# Substitutions in a minibinder against a Panagrolaimus ubiquitin-like domain

The starting design is a 72-residue minibinder that combines β-strands with a helix, and at the outset it cannot be placed reliably on its target, a ubiquitin-like domain-containing protein from Panagrolaimus. All structures and effects on binding described here are computed, not measured.

Target sequence: MTGDRPMAIGREAADLVFLEVHRYKNRFFVSVHKDSTVSDVKNMLNSVIDAEGKRMELFRQYGSHEKHSKLNDKSALTTCGFQPDNATPDRPAVVVLTFNDEDPLHVINKHRP

Starting binder: SSEIEYYILVPKTEESKDEEGALKIARKFYEKLVKKYEDDPDVSIDEDLLYNFNPDDDDEPYIFRVRLRVLR

Co-folded model of the target and the binder:
């Protein structure tokens, strides 16, 4: 038994990265293979979000809330810096979801609980 | 009170190509949410893991929804 710790979850977690996608008060947890692309993540999000023709963009959020970098559609998640050991179920990597030309700082700061 | 909705998206892969495999991943995440909030008296998880999935489309992930009620 790998124990009760989420990050030590068995073989299924070995190649998975876990993302917590933030938009205003909404949270989306995404479990995805580390070699998947940003485009694959967007496609998964489109399964639950009605974008209504808007352009979805994803930003990696770094330690403080003021540093974001836009994720390129063709990049593998590992190329974006996500790894199974830093994007775990217990501590998922935070990604900010914007539509069109929204500022990711406005998407997270205006509606923080 | 308010509700927080978490969506757990599990892609259809060799490891999670059937509902049982995908559910196993989703349940572990559900259990972590329970543990995360177990000591917060203002939060209750009103229901067990709810399923909403589309098995007919290989490009669609399995989708699980967990609702948390915040009693403030």
């Amino acid at each position: 038994m790998t124990g009760d710790r989420p990050m030590a979850i068995g073989r299924e977690a070995a190649d998975l990265v876990f993302l917590e996608v933030h938009r205003y008060k909404n949270r989306f947890f995404v479990s995805v293979h580390k070699d998947s692309t940003v485009s694959d993540v967007k496609n998964m999000l489109n399964s639950v979000i009605d974008a209504e023709g808007k352009r979805m963009e994803l930003f990696r959020q770094y330690g403080s809330h003021e540093k974001h970098s836009k994720l390129n559609d063709k990049s593998a998640l590992t190329t974006c810096g996500f790894q199974p050991d830093n994007a775990t179920p217990d501590r998922p990597a935070v990604v900010v979801l914007t539509f069109n030309d929204e500022d990711p700082l406005h998407v997270i700061n205006k509606h923080r609980p | 009170s308010s509700e927080i909705e978490y969506y757990i998206l599990v892609p259809k892969t060799e490891e999670s190509k059937d509902e049982e495999g995908a559910l196993k991943i989703a349940r572990k995440f559900y259990e972590k949410l329970v543990k995360k909030y177990e000591d917060d008296p203002d939060v209750s998880i009103d229901e067990d893991l709810l399923y909403n999935f589309n098995p007919d489309d290989d490009d669609e992930p399995y989708i699980f929804r967990v609702r948390l009620r915040v009693l403030r």

Each step is compared with the parent sequence, meaning the best design so far. Target residues are always labelled as such, and all others belong to the binder.

## Step 1: K32Y

K32Y, in the helix, raises predicted affinity, and this variant becomes the parent sequence. The binder now has a defined position, with its first strand paired to the strand carrying target R27 and F29. Y32 hydrogen-bonds to target E20 and rests against target F29, D90 and P92. Tyrosine probably suits this partly polar patch because it offers both a broad ring and a hydroxyl.

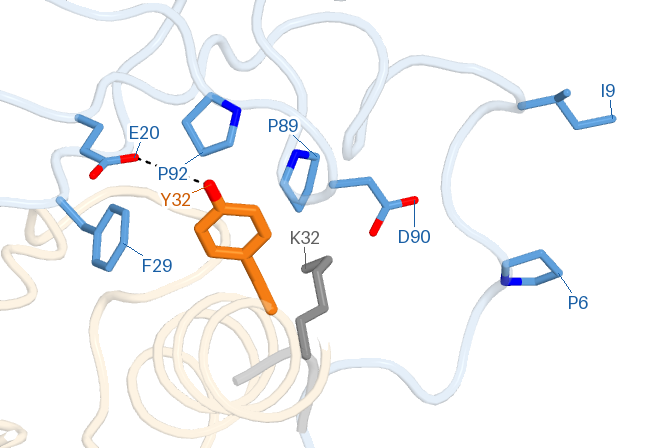
K32Y, with the old side chain gray, the new one orange, and target residues including E20, F29, D90 and P92 blue. In every panel, a dashed line is a polar contact in that particular model; the description keeps to bonds found in a majority of the models.

## Step 2: Y7F

With Y7F, in the first strand, predicted affinity is essentially unchanged, so Y7 stays. Either ring lies against target F28, and the backbone hydrogen bonds to target R27 and F29 persist. V70 picks up a contact with target P113, to no evident benefit. The hydroxyl at position 7 appears dispensable.

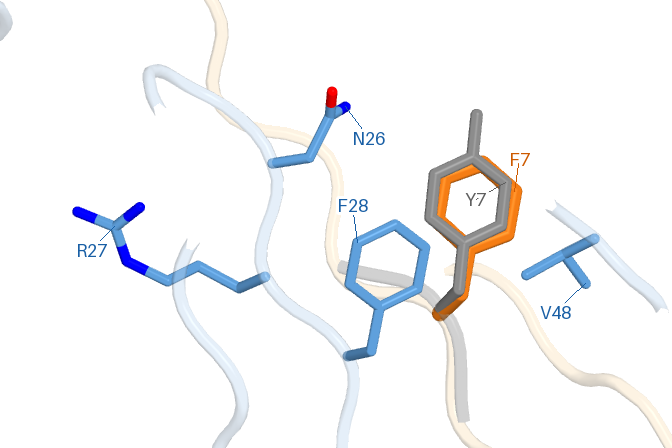
Y7F beside target R27, F28 and V48.

## Step 3: Y37H and I63P

Together, Y37H and I63P are expected to hurt badly. In the parent sequence, helix residue Y37 has no consistent target contact, while I63, in the third strand, meets target S47 and V48. The variant cannot be placed reliably. Proline removes a backbone NH and could disturb that strand, but its effect cannot be separated from that of Y37H.

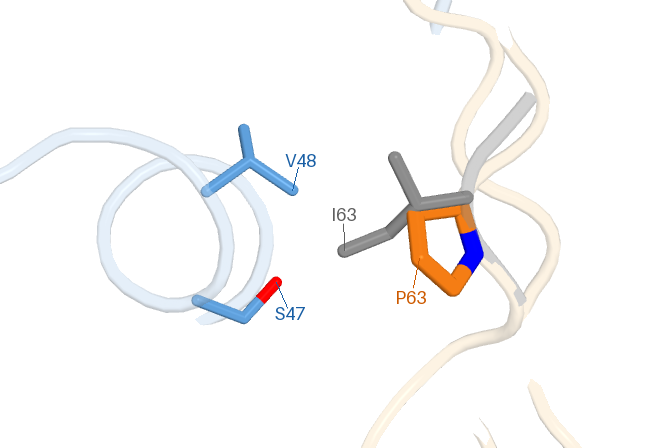
I63P beside target S47 and V48.

## Step 4: L33F

The modelled interaction gets weaker with L33F. The leucine reaches from the helix to target F29, whereas the phenylalanine variant has no well-defined binding mode. Both side chains are hydrophobic, so shape is the likely issue: a larger, rigid ring may not fit where leucine does.

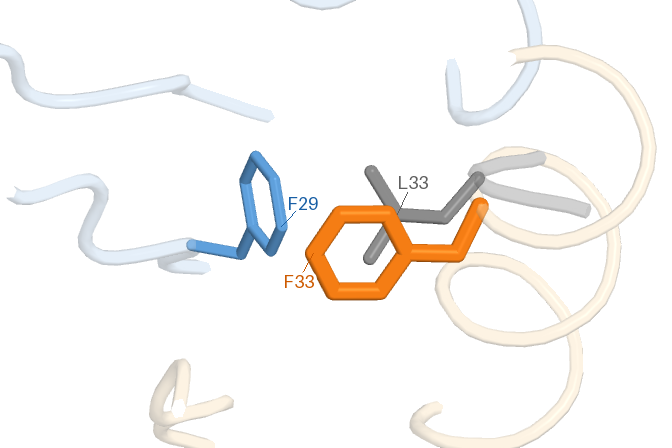
L33F next to target F29.

## Step 5: Y7E

Predicted affinity falls with Y7E. Glutamate keeps the backbone hydrogen bonds to target R27 and F29 and still touches target F28, but P61 loses contact with target S47. Since phenylalanine is tolerated here, the cost plausibly comes from putting a charge against a nonpolar surface.

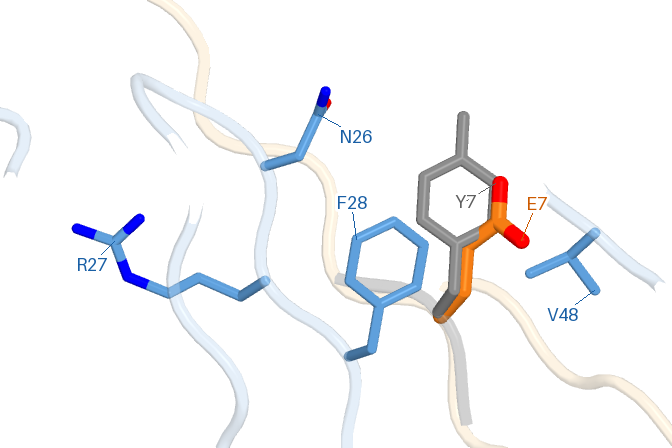
Y7E beside target R27, F28 and V48.

## Step 6: E5Q

E5Q leaves the modelled interaction about as strong as before and is not kept. Both residues pair with target K25 and R27 through backbone hydrogen bonds, which may explain why the side chain's charge matters little at this end of the first strand.

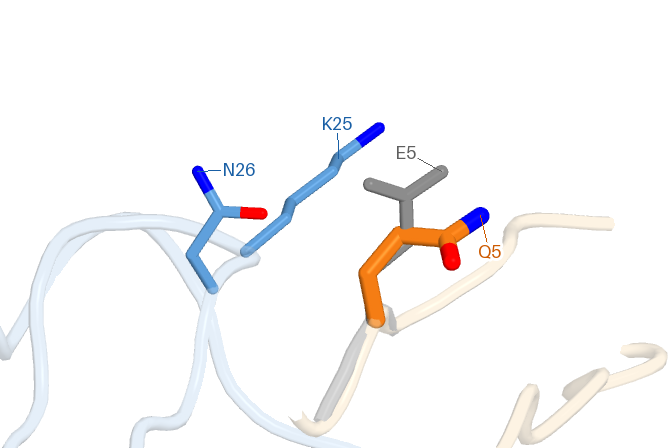
E5Q near target K25 and N26.

## Step 7: Y32L

The Y32L variant is expected to be a weaker binder, and its position on the target becomes uncertain. Leucine cannot reproduce tyrosine's hydrogen bond to target E20 and has no flat ring to lay against target F29, D90 and P92. Hydrophobicity alone seems insufficient here.

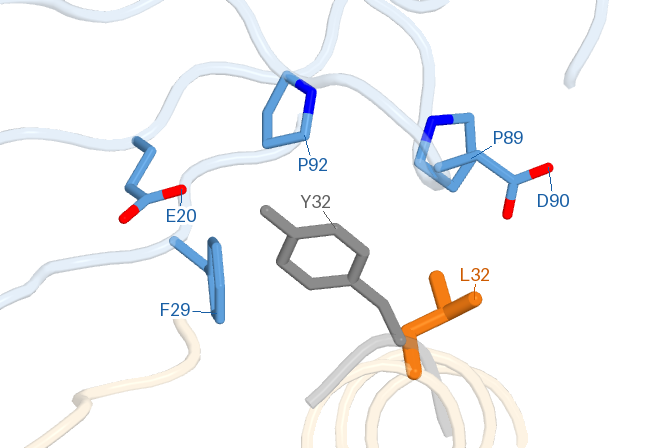
Y32L among target E20, F29, D90 and P92.

## Step 8: F29E

F29E, in the binder's helix, lowers predicted affinity. Glutamate still reaches target F18 and F29 but gives up the ring's contact with target P92. The hydrogen bond from Y32 to target E20 also disappears, as does the contact between P61 and target M44. A carboxylate is probably costly to bury among these aromatic rings.

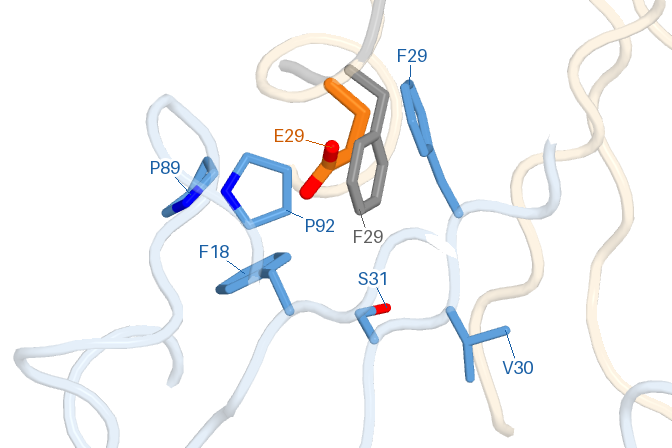
F29E facing target F18, F29 and P92.

## Step 9: Y6P and Y32F

Predicted affinity is much lower with Y6P and Y32F, and no dependable arrangement of the complex emerges. Y6 normally lies against target R27 and F29; proline removes that ring and may distort the first strand. Y32F deletes the hydroxyl that bonds to target E20. Either substitution, or both, could be responsible.

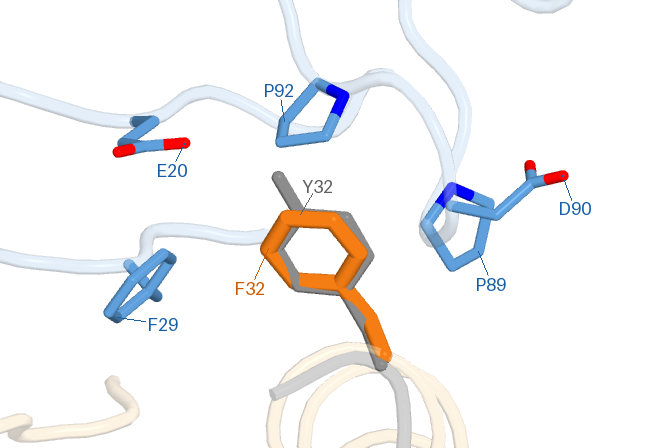
Y32F among target E20, F29, D90 and P92.

## Step 10: F29Y

F29Y makes little difference to predicted affinity, and the parent sequence stands. Tyrosine retains the contacts with target F18, F29 and P92, extends to target V30 and S31, and hydrogen-bonds to the backbone of target L19 and V30. Elsewhere, P11 gains target V32, I25 gains target L16 and K28 gains target F18.

Against that, E5 loses its backbone bond to target R27 and P61 leaves target M44. The changes may offset one another, so a richer-looking interface need not be a better one.

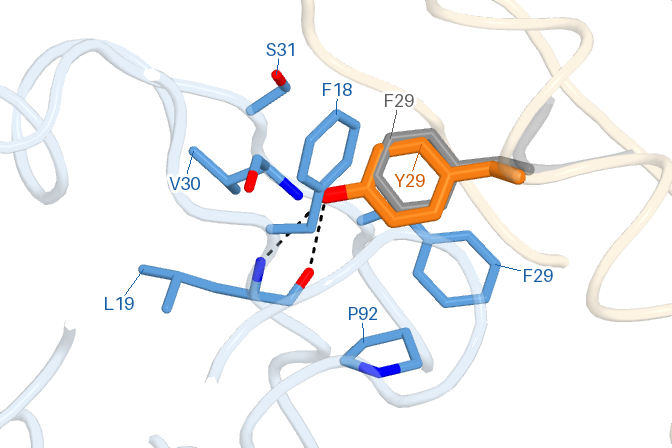
F29Y with target F18, L19, F29, V30, S31 and P92.

## Step 11: I8M and P61G

Combining I8M with P61G makes the modelled interaction much weaker, leaving the binder without a clear placement. In the parent sequence, strand residue I8 touches target F29, and loop residue P61 sits against target M44 and S47. Both replacements are more flexible and might loosen these contacts, though their separate effects are unknown.

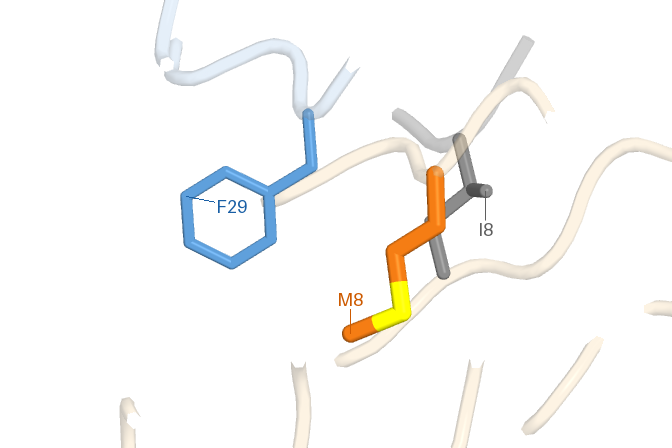
I8M next to target F29.

## Step 12: V10S and E14Q

Predicted affinity falls sharply with V10S and E14Q, and the binding mode is unresolved. The contacts do not explain this: V10 only grazes target M44, and loop residue E14 has no lasting partner on the target. One possibility is that valine supports the binder's own first strand.

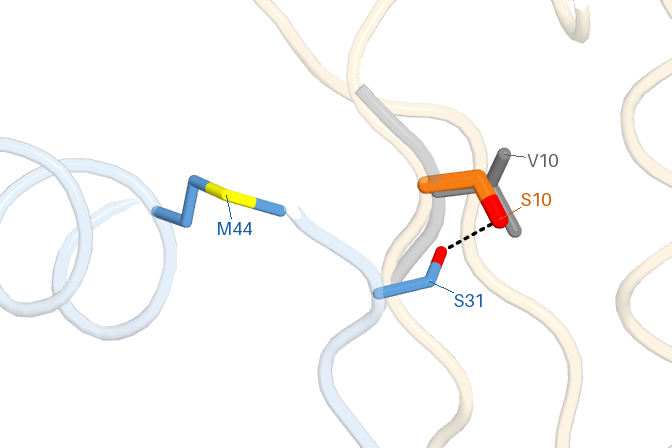
V10S near target S31 and M44.

## Step 13: I25N and E60A

The pair I25N and E60A is expected to hurt. In the helix, I25 brushes target F18 and S31, while asparagine makes no persistent contact. Loop position 60 just reaches target S47 either way.

The wider losses may matter more: the backbone bond from L9 to target S31, the contact of K28 with target P89, and the hydrogen bond from Y32 to target E20. A small shift of the binder could account for them, but neither substitution is tested alone.

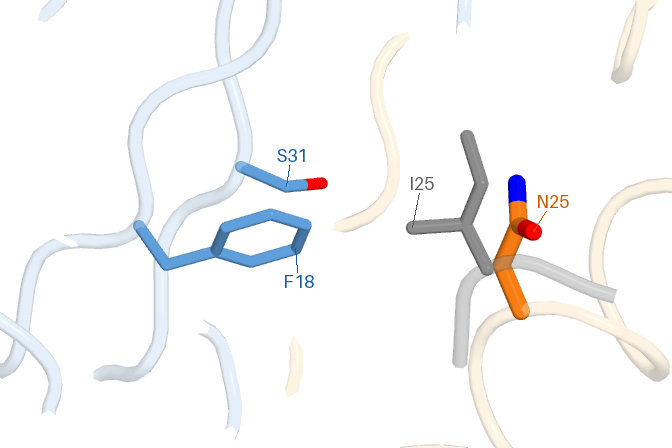
I25N near target F18 and S31.

## Step 14: Y6F and Y32F

With Y6F and Y32F, the design is expected to be a much weaker binder. Only the hydroxyls are removed, yet the complex is no longer well defined. Losing the bond from Y32 to target E20 is a plausible cause, consistent with steps 7 and 9. The hydroxyl of Y6, a residue that lies against target R27 and F29, could also contribute.

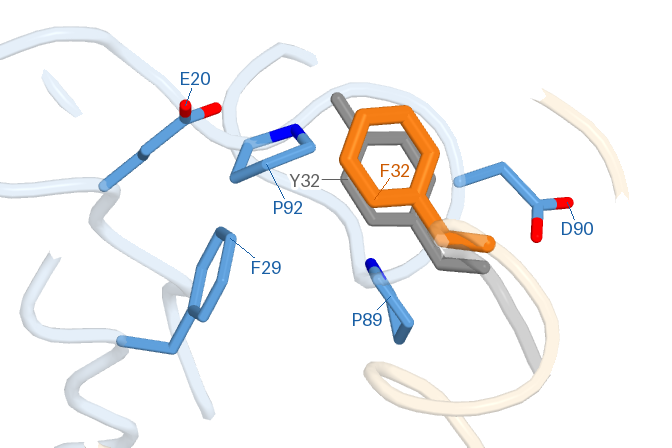
Y32F with target E20, F29, P89, D90 and P92.

## Step 15: E3S and I8H

E3S and I8H, both in the first strand, lower predicted affinity greatly and leave the binder's placement uncertain. In the parent sequence, E3 only skims target K25, whereas I8 sits against target F29. That makes the more polar histidine the likelier culprit, although here, as in step 11, I8 does not change alone.

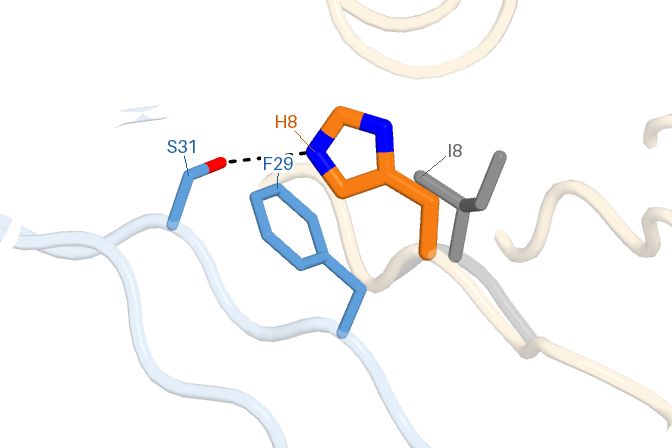
I8H near target F29 and S31.

## Step 16: Y7P and E20K

Predicted affinity rises sharply with Y7P and E20K, and both enter the parent sequence. Proline has no backbone NH, and position 7 loses its hydrogen bond to target R27. It keeps the backbone bond to target F29 and the contact with target F28, and now also reaches target V48. Helix position 20 has no stable target contact before or after.

Elsewhere, P11 trades target S31 for target V32, E15 and I25 both gain target L16, and E5 loses its backbone bond to target R27. Proline is usually risky in a strand, but here its compact ring may fit the nonpolar patch and let the binder settle differently. This step alone cannot divide the credit between the substitutions.

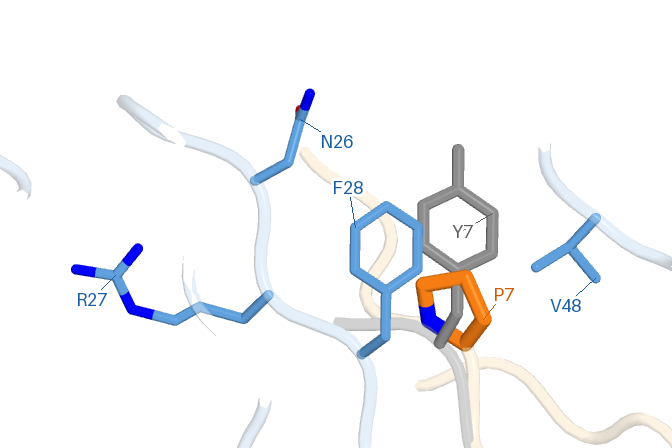
Y7P beside target R27, F28 and V48.

## Step 17: F29R and K36Y

The modelled interaction gets far weaker with F29R and K36Y, and no convincing placement remains. In the new parent sequence, F29 lies against target F18, F29, V30, S31 and P92, and K36 forms a salt bridge with target E20. The pair puts a charge into a largely hydrophobic site and removes that bridge, so both changes may be costly.

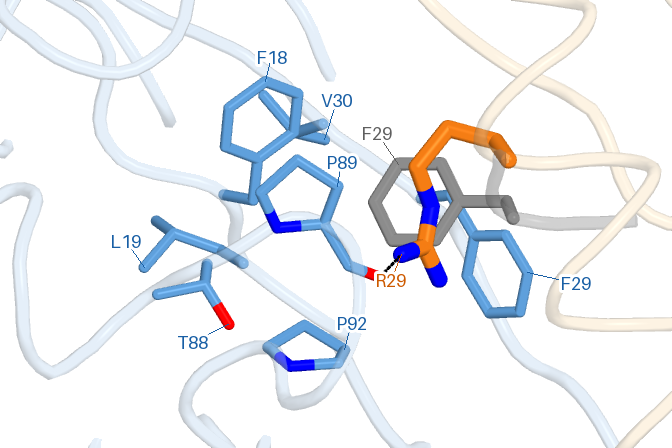
F29R facing target F18, F29, V30 and P92.

## Step 18: K28L and F29K

K28L with F29K is expected to hurt severely, and the variant has no reliable binding geometry. K28 ordinarily touches target F18 and P89, beside the patch covered by the binder's F29. Replacing that ring with a charge is the more suspect change, given that glutamate and arginine at position 29 also accompany predicted losses while tyrosine is tolerated.

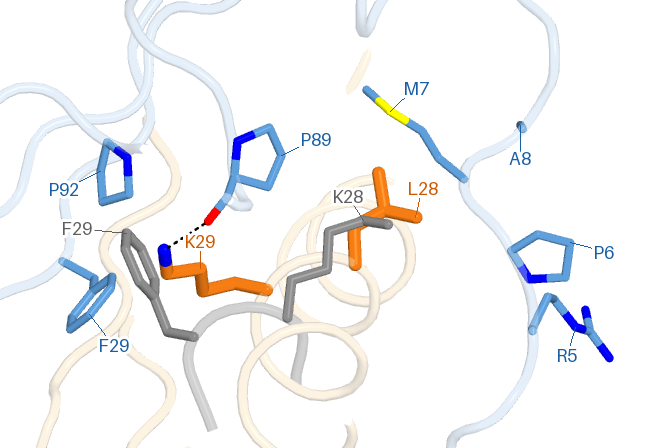
F29K and K28L with target residues including R5, P6, F29, P89 and P92.

## Step 19: K20E and K28L

Predicted affinity holds about level with K20E and K28L, so neither is adopted. Leucine keeps the contacts with target F18 and P89 and adds target I9, while E15 loses target L16. Position 20 still has no regular partner.

Unless the two substitutions cancel each other, this clarifies earlier results. Restoring E20 costs little, pointing to Y7P as the main source of the gain in step 16. Likewise, tolerance of L28 points to F29K as the main problem in step 18.

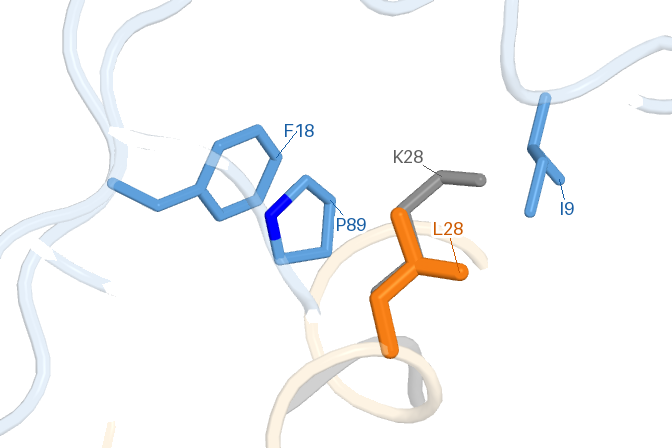
K28L beside target I9, F18 and P89.

## The resulting design

The best design is the one from step 16, carrying Y7P, E20K and K32Y. Its predicted affinity is much higher than that of the starting design, and its interface is modelled with confidence.

Final binder: SSEIEYPILVPKTEESKDEKGALKIARKFYEYLVKKYEDDPDVSIDEDLLYNFNPDDDDEPYIFRVRLRVLR

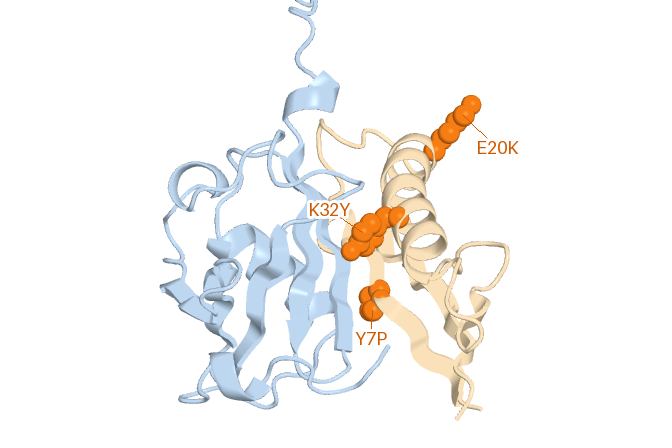
The final complex, with the target pale blue, the binder pale orange, and the side chains changed by Y7P, E20K and K32Y as orange spheres.

## What this target wants from a binder

The predictions favor a strand that pairs with the target's backbone and covers the nonpolar surface on either side. P7 and L9 hydrogen-bond to target F29, and L9 also to target S31. Between them, their side chains cover target F28, V30, M44, L45 and V48, with P61 and I63 alongside at target S47 and V48. Y6 and I8 lie against target F29. Position 7 appears to prefer an uncharged, hydrophobic residue, with proline in the best design.

On the helix, they favor phenylalanine or tyrosine at position 29, against target F18, F29 and P92, and leucine over phenylalanine at position 33. Tyrosine is preferred at position 32, where it combines ring packing with a hydrogen bond to target E20, which is also the salt-bridge partner of K36. Positions 5, 20 and 28 seem more permissive.

The predictions argue against glutamate at position 7, charged residues at position 29 and replacing Y32. Changes at Y6, I8, V10, I25, P61 and I63 also deserve caution, though that evidence comes only from paired substitutions.